# Antibody variants against the inducible T-cell costimulator

The antibody covers a strand surface and a neighbouring proline-rich loop on the Ig-like V-type domain of the human inducible T-cell costimulator (ICOS). This patch mixes phenylalanines with polar and charged side chains.

Target sequence: MFIFHNGGVQILCKYPDIVQQFKMQLLKGGQILCDLTKTKGSGNTVSIKSLKFCHSQLSNNSVSFFLYNLDHSHANYYFCNLSIFDPPPFKVTLTGGYLHIYE

Starting antibody Fv: VH: QVQLQQSGPRLVRPSQTLSLTCAISGDSISNSDYLVSWIRQSPSRGLEWLGRTFSFSGAANKYAVSVESRITVNPDTSRNQFTLQLNSVTPEDTALYYCARTLLSVGSSLYFDYWGQGTLVTVSS VL: QSALTQPASVSGSPGQSITISCTGTSSDVGGYDDVHWYQQHPDKAPKVLLYEVNKRPSGVSSRFSGSKSGNTASLTISGLQAEDQADYHCQSHSSRRWVVFGGGTKLTVL

This is the structural model for those sequences.
Amino acid sequence: MFIFHNGGVQILCKYPDIVQQFKMQLLKGGQILCDLTKTKGSGNTVSIKSLKFCHSQLSNNSVSFFLYNLDHSHANYYFCNLSIFDPPPFKVTLTGGYLHIYE
Amino acid sequence: QVQLQQSGPRLVRPSQTLSLTCAISGDSISNSDYLVSWIRQSPSRGLEWLGRTFSFSGAANKYAVSVESRITVNPDTSRNQFTLQLNSVTPEDTALYYCARTLLSVGSSLYFDYWGQGTLVTVSS
Amino acid sequence: QSALTQPASVSGSPGQSITISCTGTSSDVGGYDDVHWYQQHPDKAPKVLLYEVNKRPSGVSSRFSGSKSGNTASLTISGLQAEDQADYHCQSHSSRRWVVFGGGTKLTVL
Repeated sequence: MFIFHNGGVQILCKYPDIVQQFKMQLLKGGQILCDLTKTKGSGNTVSIKSLKFCHSQLSNNSVSFFLYNLDHSHANYYFCNLSIFDPPPFKVTLTGGYLHIYE
Repeated sequence: QVQLQQSGPRLVRPSQTLSLTCAISGDSISNSDYLVSWIRQSPSRGLEWLGRTFSFSGAANKYAVSVESRITVNPDTSRNQFTLQLNSVTPEDTALYYCARTLLSVGSSLYFDYWGQGTLVTVSS
Repeated sequence: QSALTQPASVSGSPGQSITISCTGTSSDVGGYDDVHWYQQHPDKAPKVLLYEVNKRPSGVSSRFSGSKSGNTASLTISGLQAEDQADYHCQSHSSRRWVVFGGGTKLTVL
């Protein structure tokens, strides 16, 4: 889901709120643009890691990735790839669409 | 190529702590989302999964119920390795111990793509 | 007792096809496409043979194939060869035990 802001876009990637450990990857044209991994620590603590950094925000049921200074090179297919590690089943789901940049 | 190299003692006395190490070569565990499990094998029980940890500290581990009161699994990113500690061992803990990796990548399900060579541990007086 | 049921042994002659079964429940094998198979030669670590029911890693012969129906997954080895003599283990996941293995199957090539 794309949410447009002045000069940028928020790409909202949803995940079920029962999921406690997961990896969310933002794909652009089939390549990993950025990622966020969330794990639950002991005592309801939460650990977050990104291997490929981009500006992101974690909420209760979504991960948002932010792109700024949009130009025609940003027009592409964007997909949220969700990999679940807790709870079972350990599914991989892919959701997304094409980002249009109008001049 | 990624390789898992195990080390640790082969003989442990009852009531002591079994400690094993799994070193990763060919990759940095701090630059990847590794999920590493410890699995043991014995003639009477076959393959038995013991627990898992992520490659970074603070992540919630999962342990098999049969050992959860005695086991600790941790990453050691400074040495590019994972460790197993199993407390209060008995002869029933005699087994061939393996570490095994699941790579957290696009489109992958959770299977063990690389295994260590195995460490045969005997628990006896 | 293993959570997944495999036959203890299977035998076949060179050139034949054999099938090894792995039976679980609707909570593991039947509910997920996450059944995996490992080959283990004597004194060696297990090596992944198939993952996600029927997917082969690079370097695994197309003689190895997998399927699943209901609560039973199957590994089929066609064109049986002497080096296929090994132990074969299935693996799945469940919400209760997380990682579960079958009891293993010893394949003898006659």

Antibody residues are marked HC (heavy chain) or LC (light chain), and unmarked residues belong to the target. Numbering runs sequentially along each chain. All structures, and all verdicts on whether a swap strengthens, weakens or maintains binding, come from computation rather than experiment.

1. What happens when the starting design takes HC Ser32 to Thr and HC Phe54 to Leu? Predicted affinity is about the same, so the start remains the running best. Neither residue at HC 32 holds a steady contact. HC Phe54 rests against Thr39 and Phe85, whereas the smaller leucine only grazes Thr39. Contacts gained elsewhere, such as HC Val106 with Leu27, may compensate.

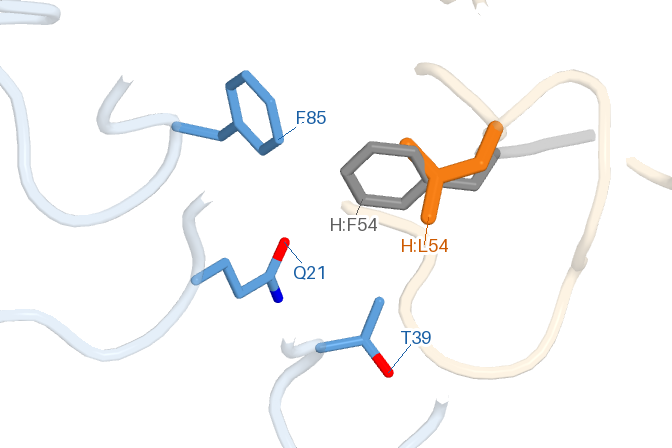
HC Phe54 to Leu near Gln21, Thr39 and Phe85, with the old side chain gray, the new one orange and target residues blue. The close-ups each come from a single predicted structure, whose polar contacts are dashed; the text follows the consensus of the predictions, so the two can differ.

2. How does a mutant with HC Phe54 to Leu, HC Ser108 to Thr and LC Trp98 to Tyr fare? It scores level with the start. The leucine fits more loosely, and HC 108 still just brushes Val92. The tyrosine keeps tryptophan's contacts with Asp86, Pro88 and Phe90 and adds a hydrogen bond to the Phe85 backbone, suggesting that one ring can stand in for the other here.

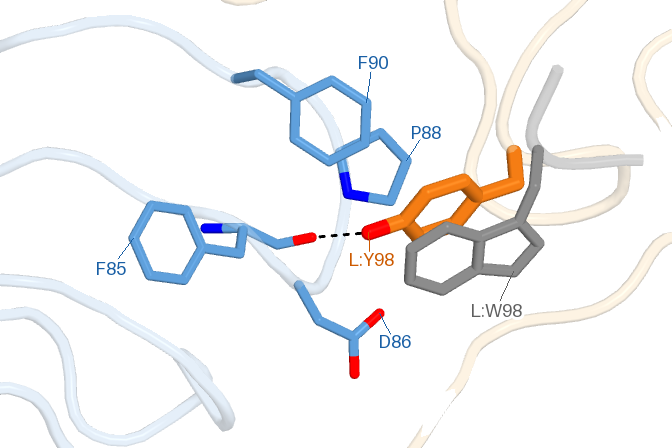
LC Trp98 to Tyr beside Phe85, Asp86, Pro88 and Phe90.

3. What follows from HC Ser32 to Asp with HC Asp33 to Asn? Little change in affinity is expected. HC 33 loses its salt bridge to Lys23, while HC Asp32 forms one with Lys49 in a shifted pose. Both the old and new aspartates lie near the like-charged Asp35, so the trade may be roughly even.

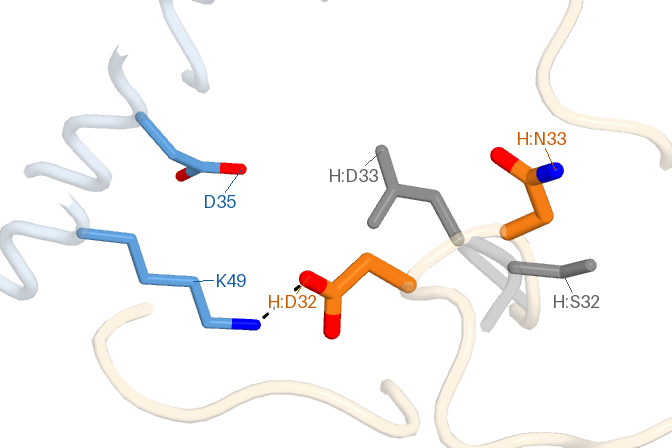
HC Ser32 to Asp and HC Asp33 to Asn near Asp35 and Lys49, with the old binder overlaid on the new pose.

4. Does HC Leu104 to Val help or hurt? Predicted affinity is probably lower. Both side chains meet Phe85 from CDR-H3, but the pose shifts. Valine's shorter reach might force that adjustment, though the contacts show no clear cause for a loss.

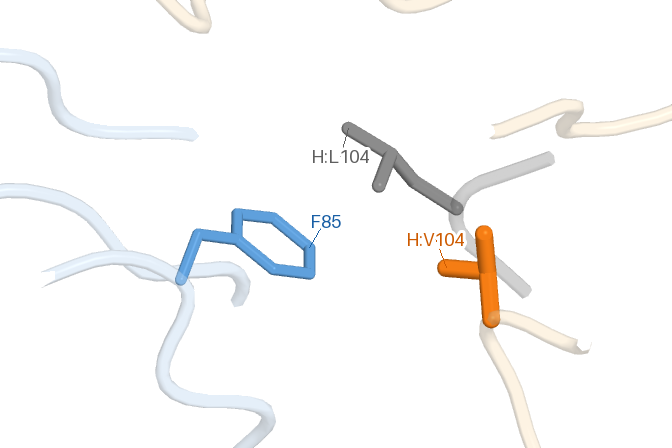
HC Leu104 to Val beside Phe85.

5. What does LC Trp98 to Tyr do alone? It leaves predicted affinity about where it was. This CDR-L3 ring stays against Pro88 and Phe90, exchanging contact with Asp86 for a hydrogen bond to the Phe85 backbone. As the pose shifts, Lys23 loses its salt bridge with HC Asp33 and hydrogen-bonds to HC Ser32.

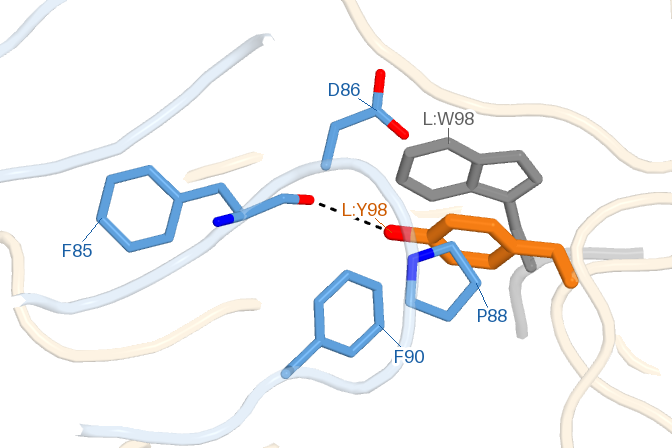
LC Trp98 to Tyr with Phe85, Asp86, Pro88 and Phe90.

6. What about pairing HC Phe54 to Leu with LC Trp98 to Tyr? The mutant roughly ties with the start. In a shifted pose, HC 54 keeps Phe85 but loses Thr39, and LC 98 keeps only Pro88. New hydrophobic contacts, HC Leu35 with Phe90 and HC Phe56 with Phe85, may make up the difference.

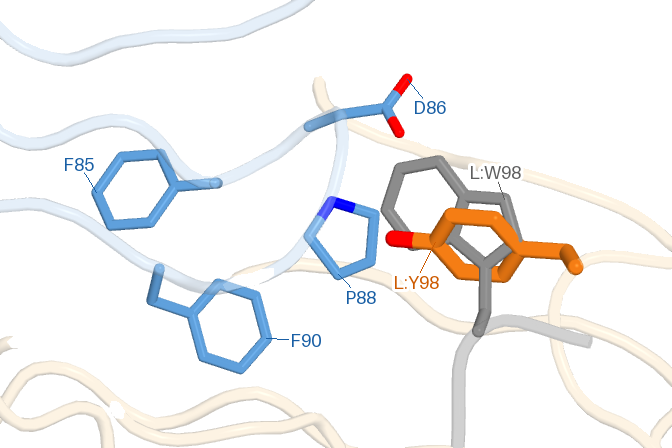
LC Trp98 to Tyr near Phe85, Asp86, Pro88 and Phe90.

7. How do HC Val36 to Trp and LC Trp98 to Tyr perform together? They are expected to be about neutral. HC 36 has no lasting target contact before or after, despite the added bulk. The tyrosine behaves as in mutant 5, releasing Asp86 and bonding to the Phe85 backbone.

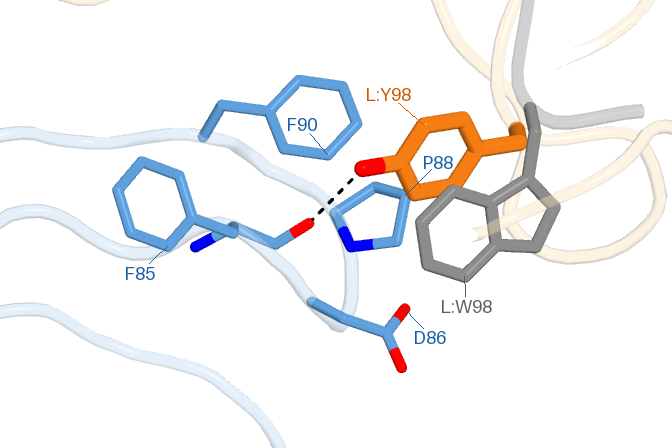
Phe85, Asp86, Pro88 and Phe90 around the LC Trp98 to Tyr swap.

8. What comes of combining HC Ser32 to Thr with LC Trp98 to Tyr? Predicted affinity is higher, and both swaps pass into a new running best. HC 32 still makes no steady contact, the tyrosine covers Asp86, Pro88 and Phe90 as tryptophan does, and HC Lys62 now also leans on Asp86. These small differences hardly explain the gain. Since the tyrosine alone is neutral, as is the threonine alongside HC Leu54, the benefit may depend on the combination.

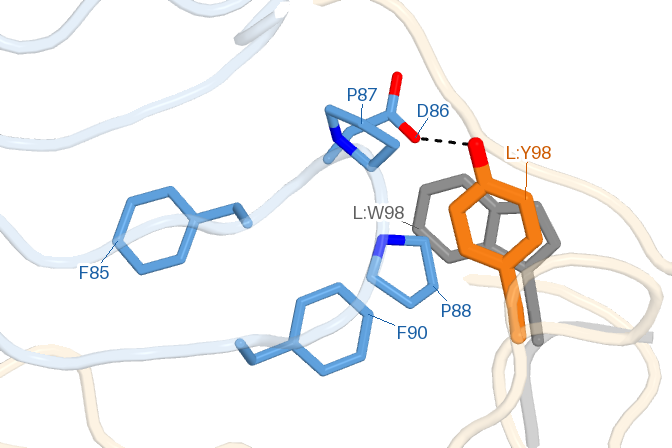
LC Trp98 to Tyr beside Phe85, Asp86, Pro87, Pro88 and Phe90.

9. Where do HC Asp33 to Asn, HC Leu110 to Tyr and LC Tyr98 to Gly leave the design? It scores on a par with the running best, which is kept. The pose is different, and both the HC 33 salt bridge to Lys23 and the LC 98 contacts vanish. HC Tyr110 retains leucine's contacts with Phe85 and Phe90, reaches Pro88 and hydrogen-bonds to the Phe85 backbone, perhaps replacing the missing LC ring.

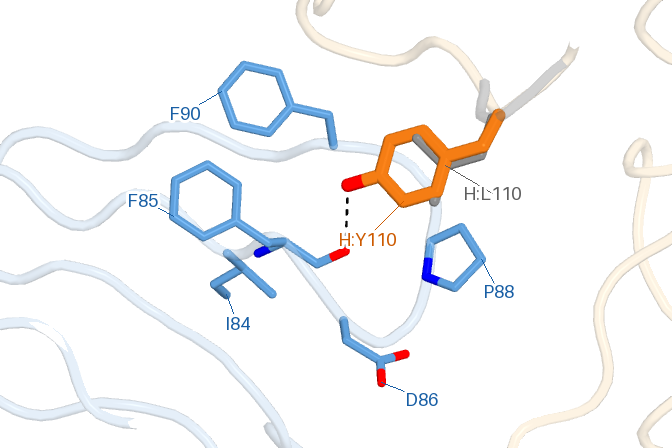
HC Leu110 to Tyr near Ile84, Phe85, Asp86, Pro88 and Phe90, with the old binder overlaid on the new pose.

10. What is the effect of HC Asp33 to Tyr, HC Leu104 to Ile and LC Tyr98 to Lys? Predicted affinity is far lower. The old residues supply the Lys23 salt bridge, contact with Phe85 and a ring against Asp86, Pro88 and Phe90, respectively. The mutant cannot be placed reliably on the target. Disturbing all these sites at once may be too much, but no single swap can be blamed.

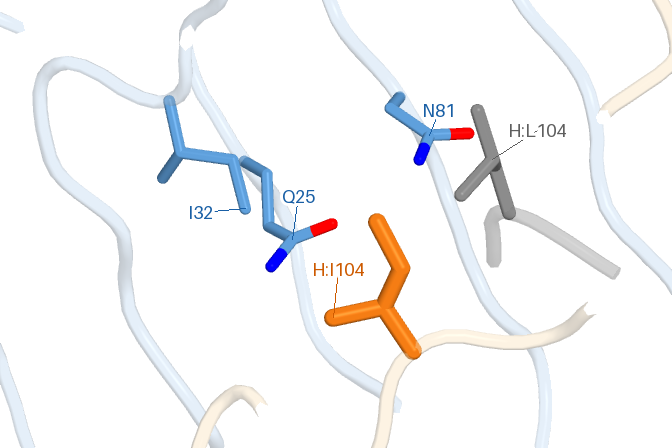
HC Leu104 to Ile with Gln25, Ile32 and Asn81, the old binder superimposed on the new pose.

11. How does HC Ala59 to Glu with LC Ser94 to Ile compare? It scores below the running best. The alanine sits against Thr39, whereas glutamate only skims Lys40, Gly41, Ser42 and Ser47. LC 94 loses its faint touch on Pro88, the pose shifts, and HC Asp33 loses its salt bridge to Lys23. Either larger side chain could be a poor fit.

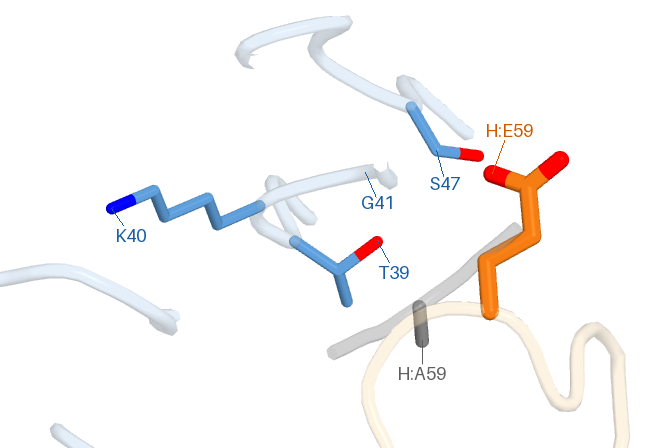
HC Ala59 to Glu near Thr39, Lys40, Gly41 and Ser47.

12. What does HC Leu110 to Thr do? It is expected to reduce affinity. Leucine spans Phe85 and Phe90, but the shorter, more polar threonine reaches only Phe90. HC Arg52 also loses its hydrogen bonds to Gln21 and the Phe85 backbone. These phenylalanines seem to prefer a large, mostly nonpolar partner, which also fits the tyrosine in mutant 9.

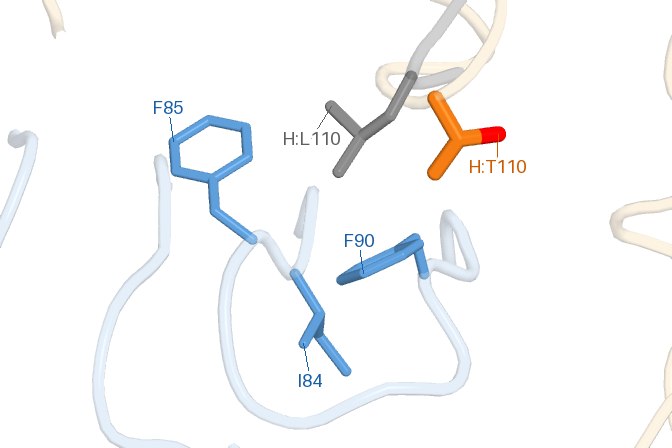
HC Leu110 to Thr beside Ile84, Phe85 and Phe90.

13. What results from HC Ala60 to Asn, HC Gly107 to Phe and LC His93 to Ile? Together they are expected to hurt binding greatly. Beforehand, HC Ala60 touches Lys40 and hydrogen-bonds through its backbone to Gln21 and Thr39, HC Gly107 grazes Ser83 and Val92, and LC His93 meets Phe90. Afterwards, no dependable arrangement of the complex emerges. Crowding at the formerly small residues is plausible, as is a cost from losing the histidine ring, but the effects cannot be separated.

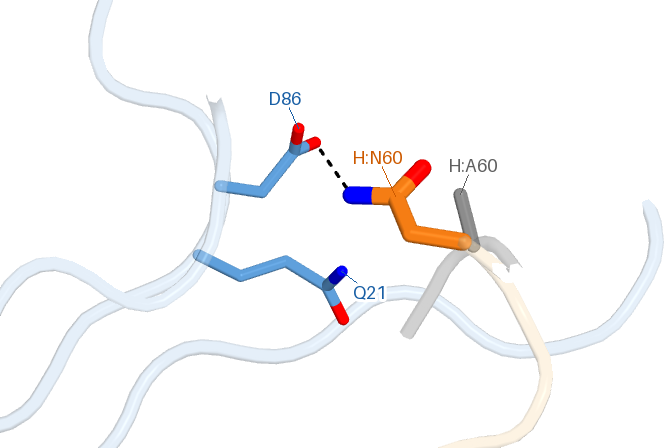
HC Ala60 to Asn with Gln21 and Asp86, the old binder superimposed on the new pose.

14. How does the design respond to HC Phe54 to Leu, HC Ser108 to Thr and LC Val99 to Tyr? It scores above the running best, and all three swaps are carried forward. HC 54 keeps Thr39 and Phe85 while losing Gln21, and HC 108 stays at the fringe by Val92. LC Tyr99 reaches Phe90, where valine has no steady contact. That added aromatic contact is a plausible cause, since the HC swaps bring no gain in mutant 2, but it is never tested alone.

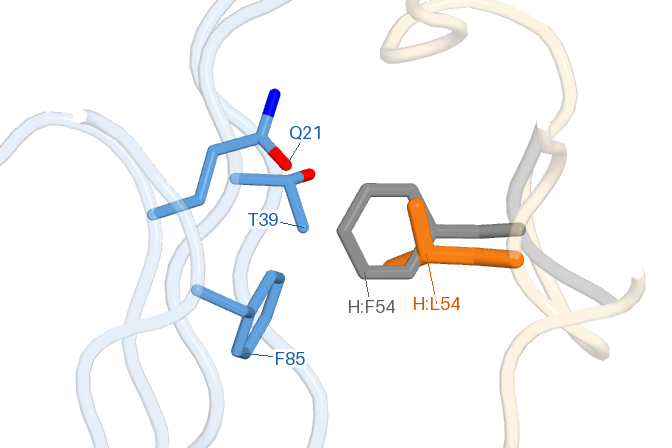
HC Phe54 to Leu beside Gln21, Thr39 and Phe85.

15. Does LC Tyr32 to Asn help or hurt? Predicted affinity is lower, and the swap is dropped. The CDR-L1 tyrosine lies against Pro89, which asparagine scarcely reaches, and LC His93 loses Pro89 too. Aromatic faces pair well with proline rings, so uncovering this proline likely accounts for the loss.

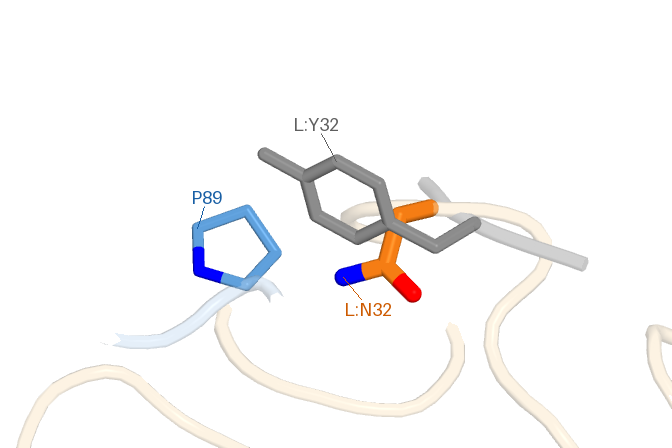
LC Tyr32 to Asn beside Pro89.

16. What happens with LC Tyr98 to Trp? Restoring tryptophan is expected to enhance affinity, and this mutant becomes the running best. Both rings cover Asp86, Pro88 and Phe90, and tyrosine's hydrogen bond to Asp86 is lost, so the contacts do not explain the gain. Because the two tie in mutant 5, the preference seems to depend on the rest of the antibody.

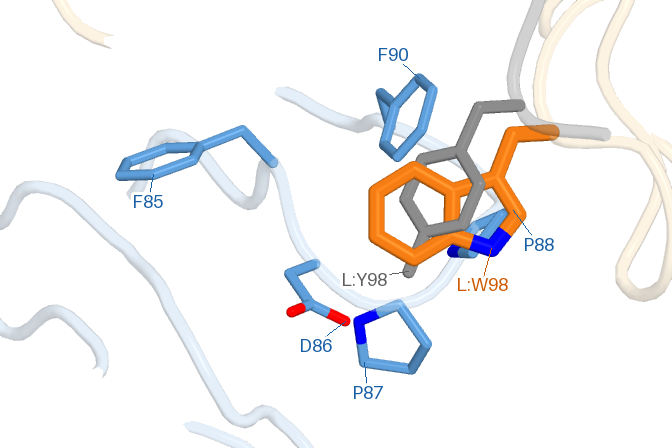
LC Tyr98 to Trp beside Phe85, Asp86, Pro87, Pro88 and Phe90.

Mutant 16 is the overall best, with predicted affinity far higher than the start's. It carries HC Ser32 to Thr, HC Phe54 to Leu, HC Ser108 to Thr and LC Val99 to Tyr.

Final sequence: VH: QVQLQQSGPRLVRPSQTLSLTCAISGDSISNTDYLVSWIRQSPSRGLEWLGRTLSFSGAANKYAVSVESRITVNPDTSRNQFTLQLNSVTPEDTALYYCARTLLSVGTSLYFDYWGQGTLVTVSS VL: QSALTQPASVSGSPGQSITISCTGTSSDVGGYDDVHWYQQHPDKAPKVLLYEVNKRPSGVSSRFSGSKSGNTASLTISGLQAEDQADYHCQSHSSRRWYVFGGGTKLTVL

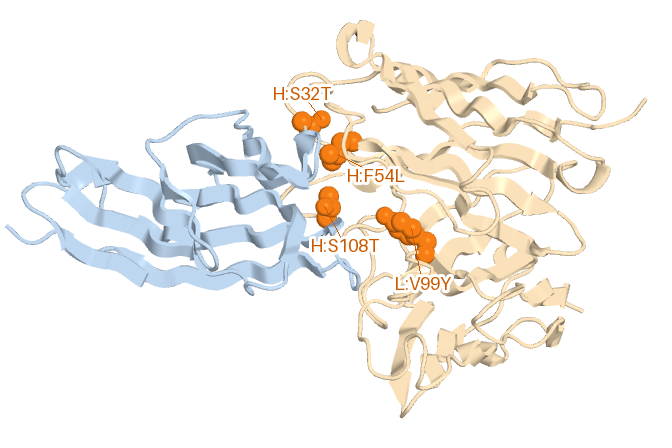
The whole final complex, with the target pale blue, the binder pale orange and side chains that differ from the start as orange spheres.

Against this target, the predictions favor hydrophobic and aromatic cover from Phe85 to Phe90. The light chain supplies rings: LC Tyr32 on Pro89, LC Trp98 on Asp86, Pro88 and Phe90, and LC His93 and LC Tyr99 on Phe90. The heavy chain supplies leucines, with HC 35, HC 54 and HC 104 on Phe85 and HC 110 on Phe90, although phenylalanine also serves at HC 54. Polar contacts complete the modelled interface: HC Arg52 bonds to the Phe85 backbone, and HC Asp33 pairs with Lys23 and Lys49, though it is replaceable in some combinations.

The predictions argue against short polar residues at HC 110 and LC 32, and probably against valine at HC 104. With less certainty about the individual swaps, they also disfavor combinations that enlarge the small residues at HC 59, HC 60, HC 107 or LC 94, or that remove both the HC 33 charge and the LC 98 ring without another side chain covering the proline-rich loop.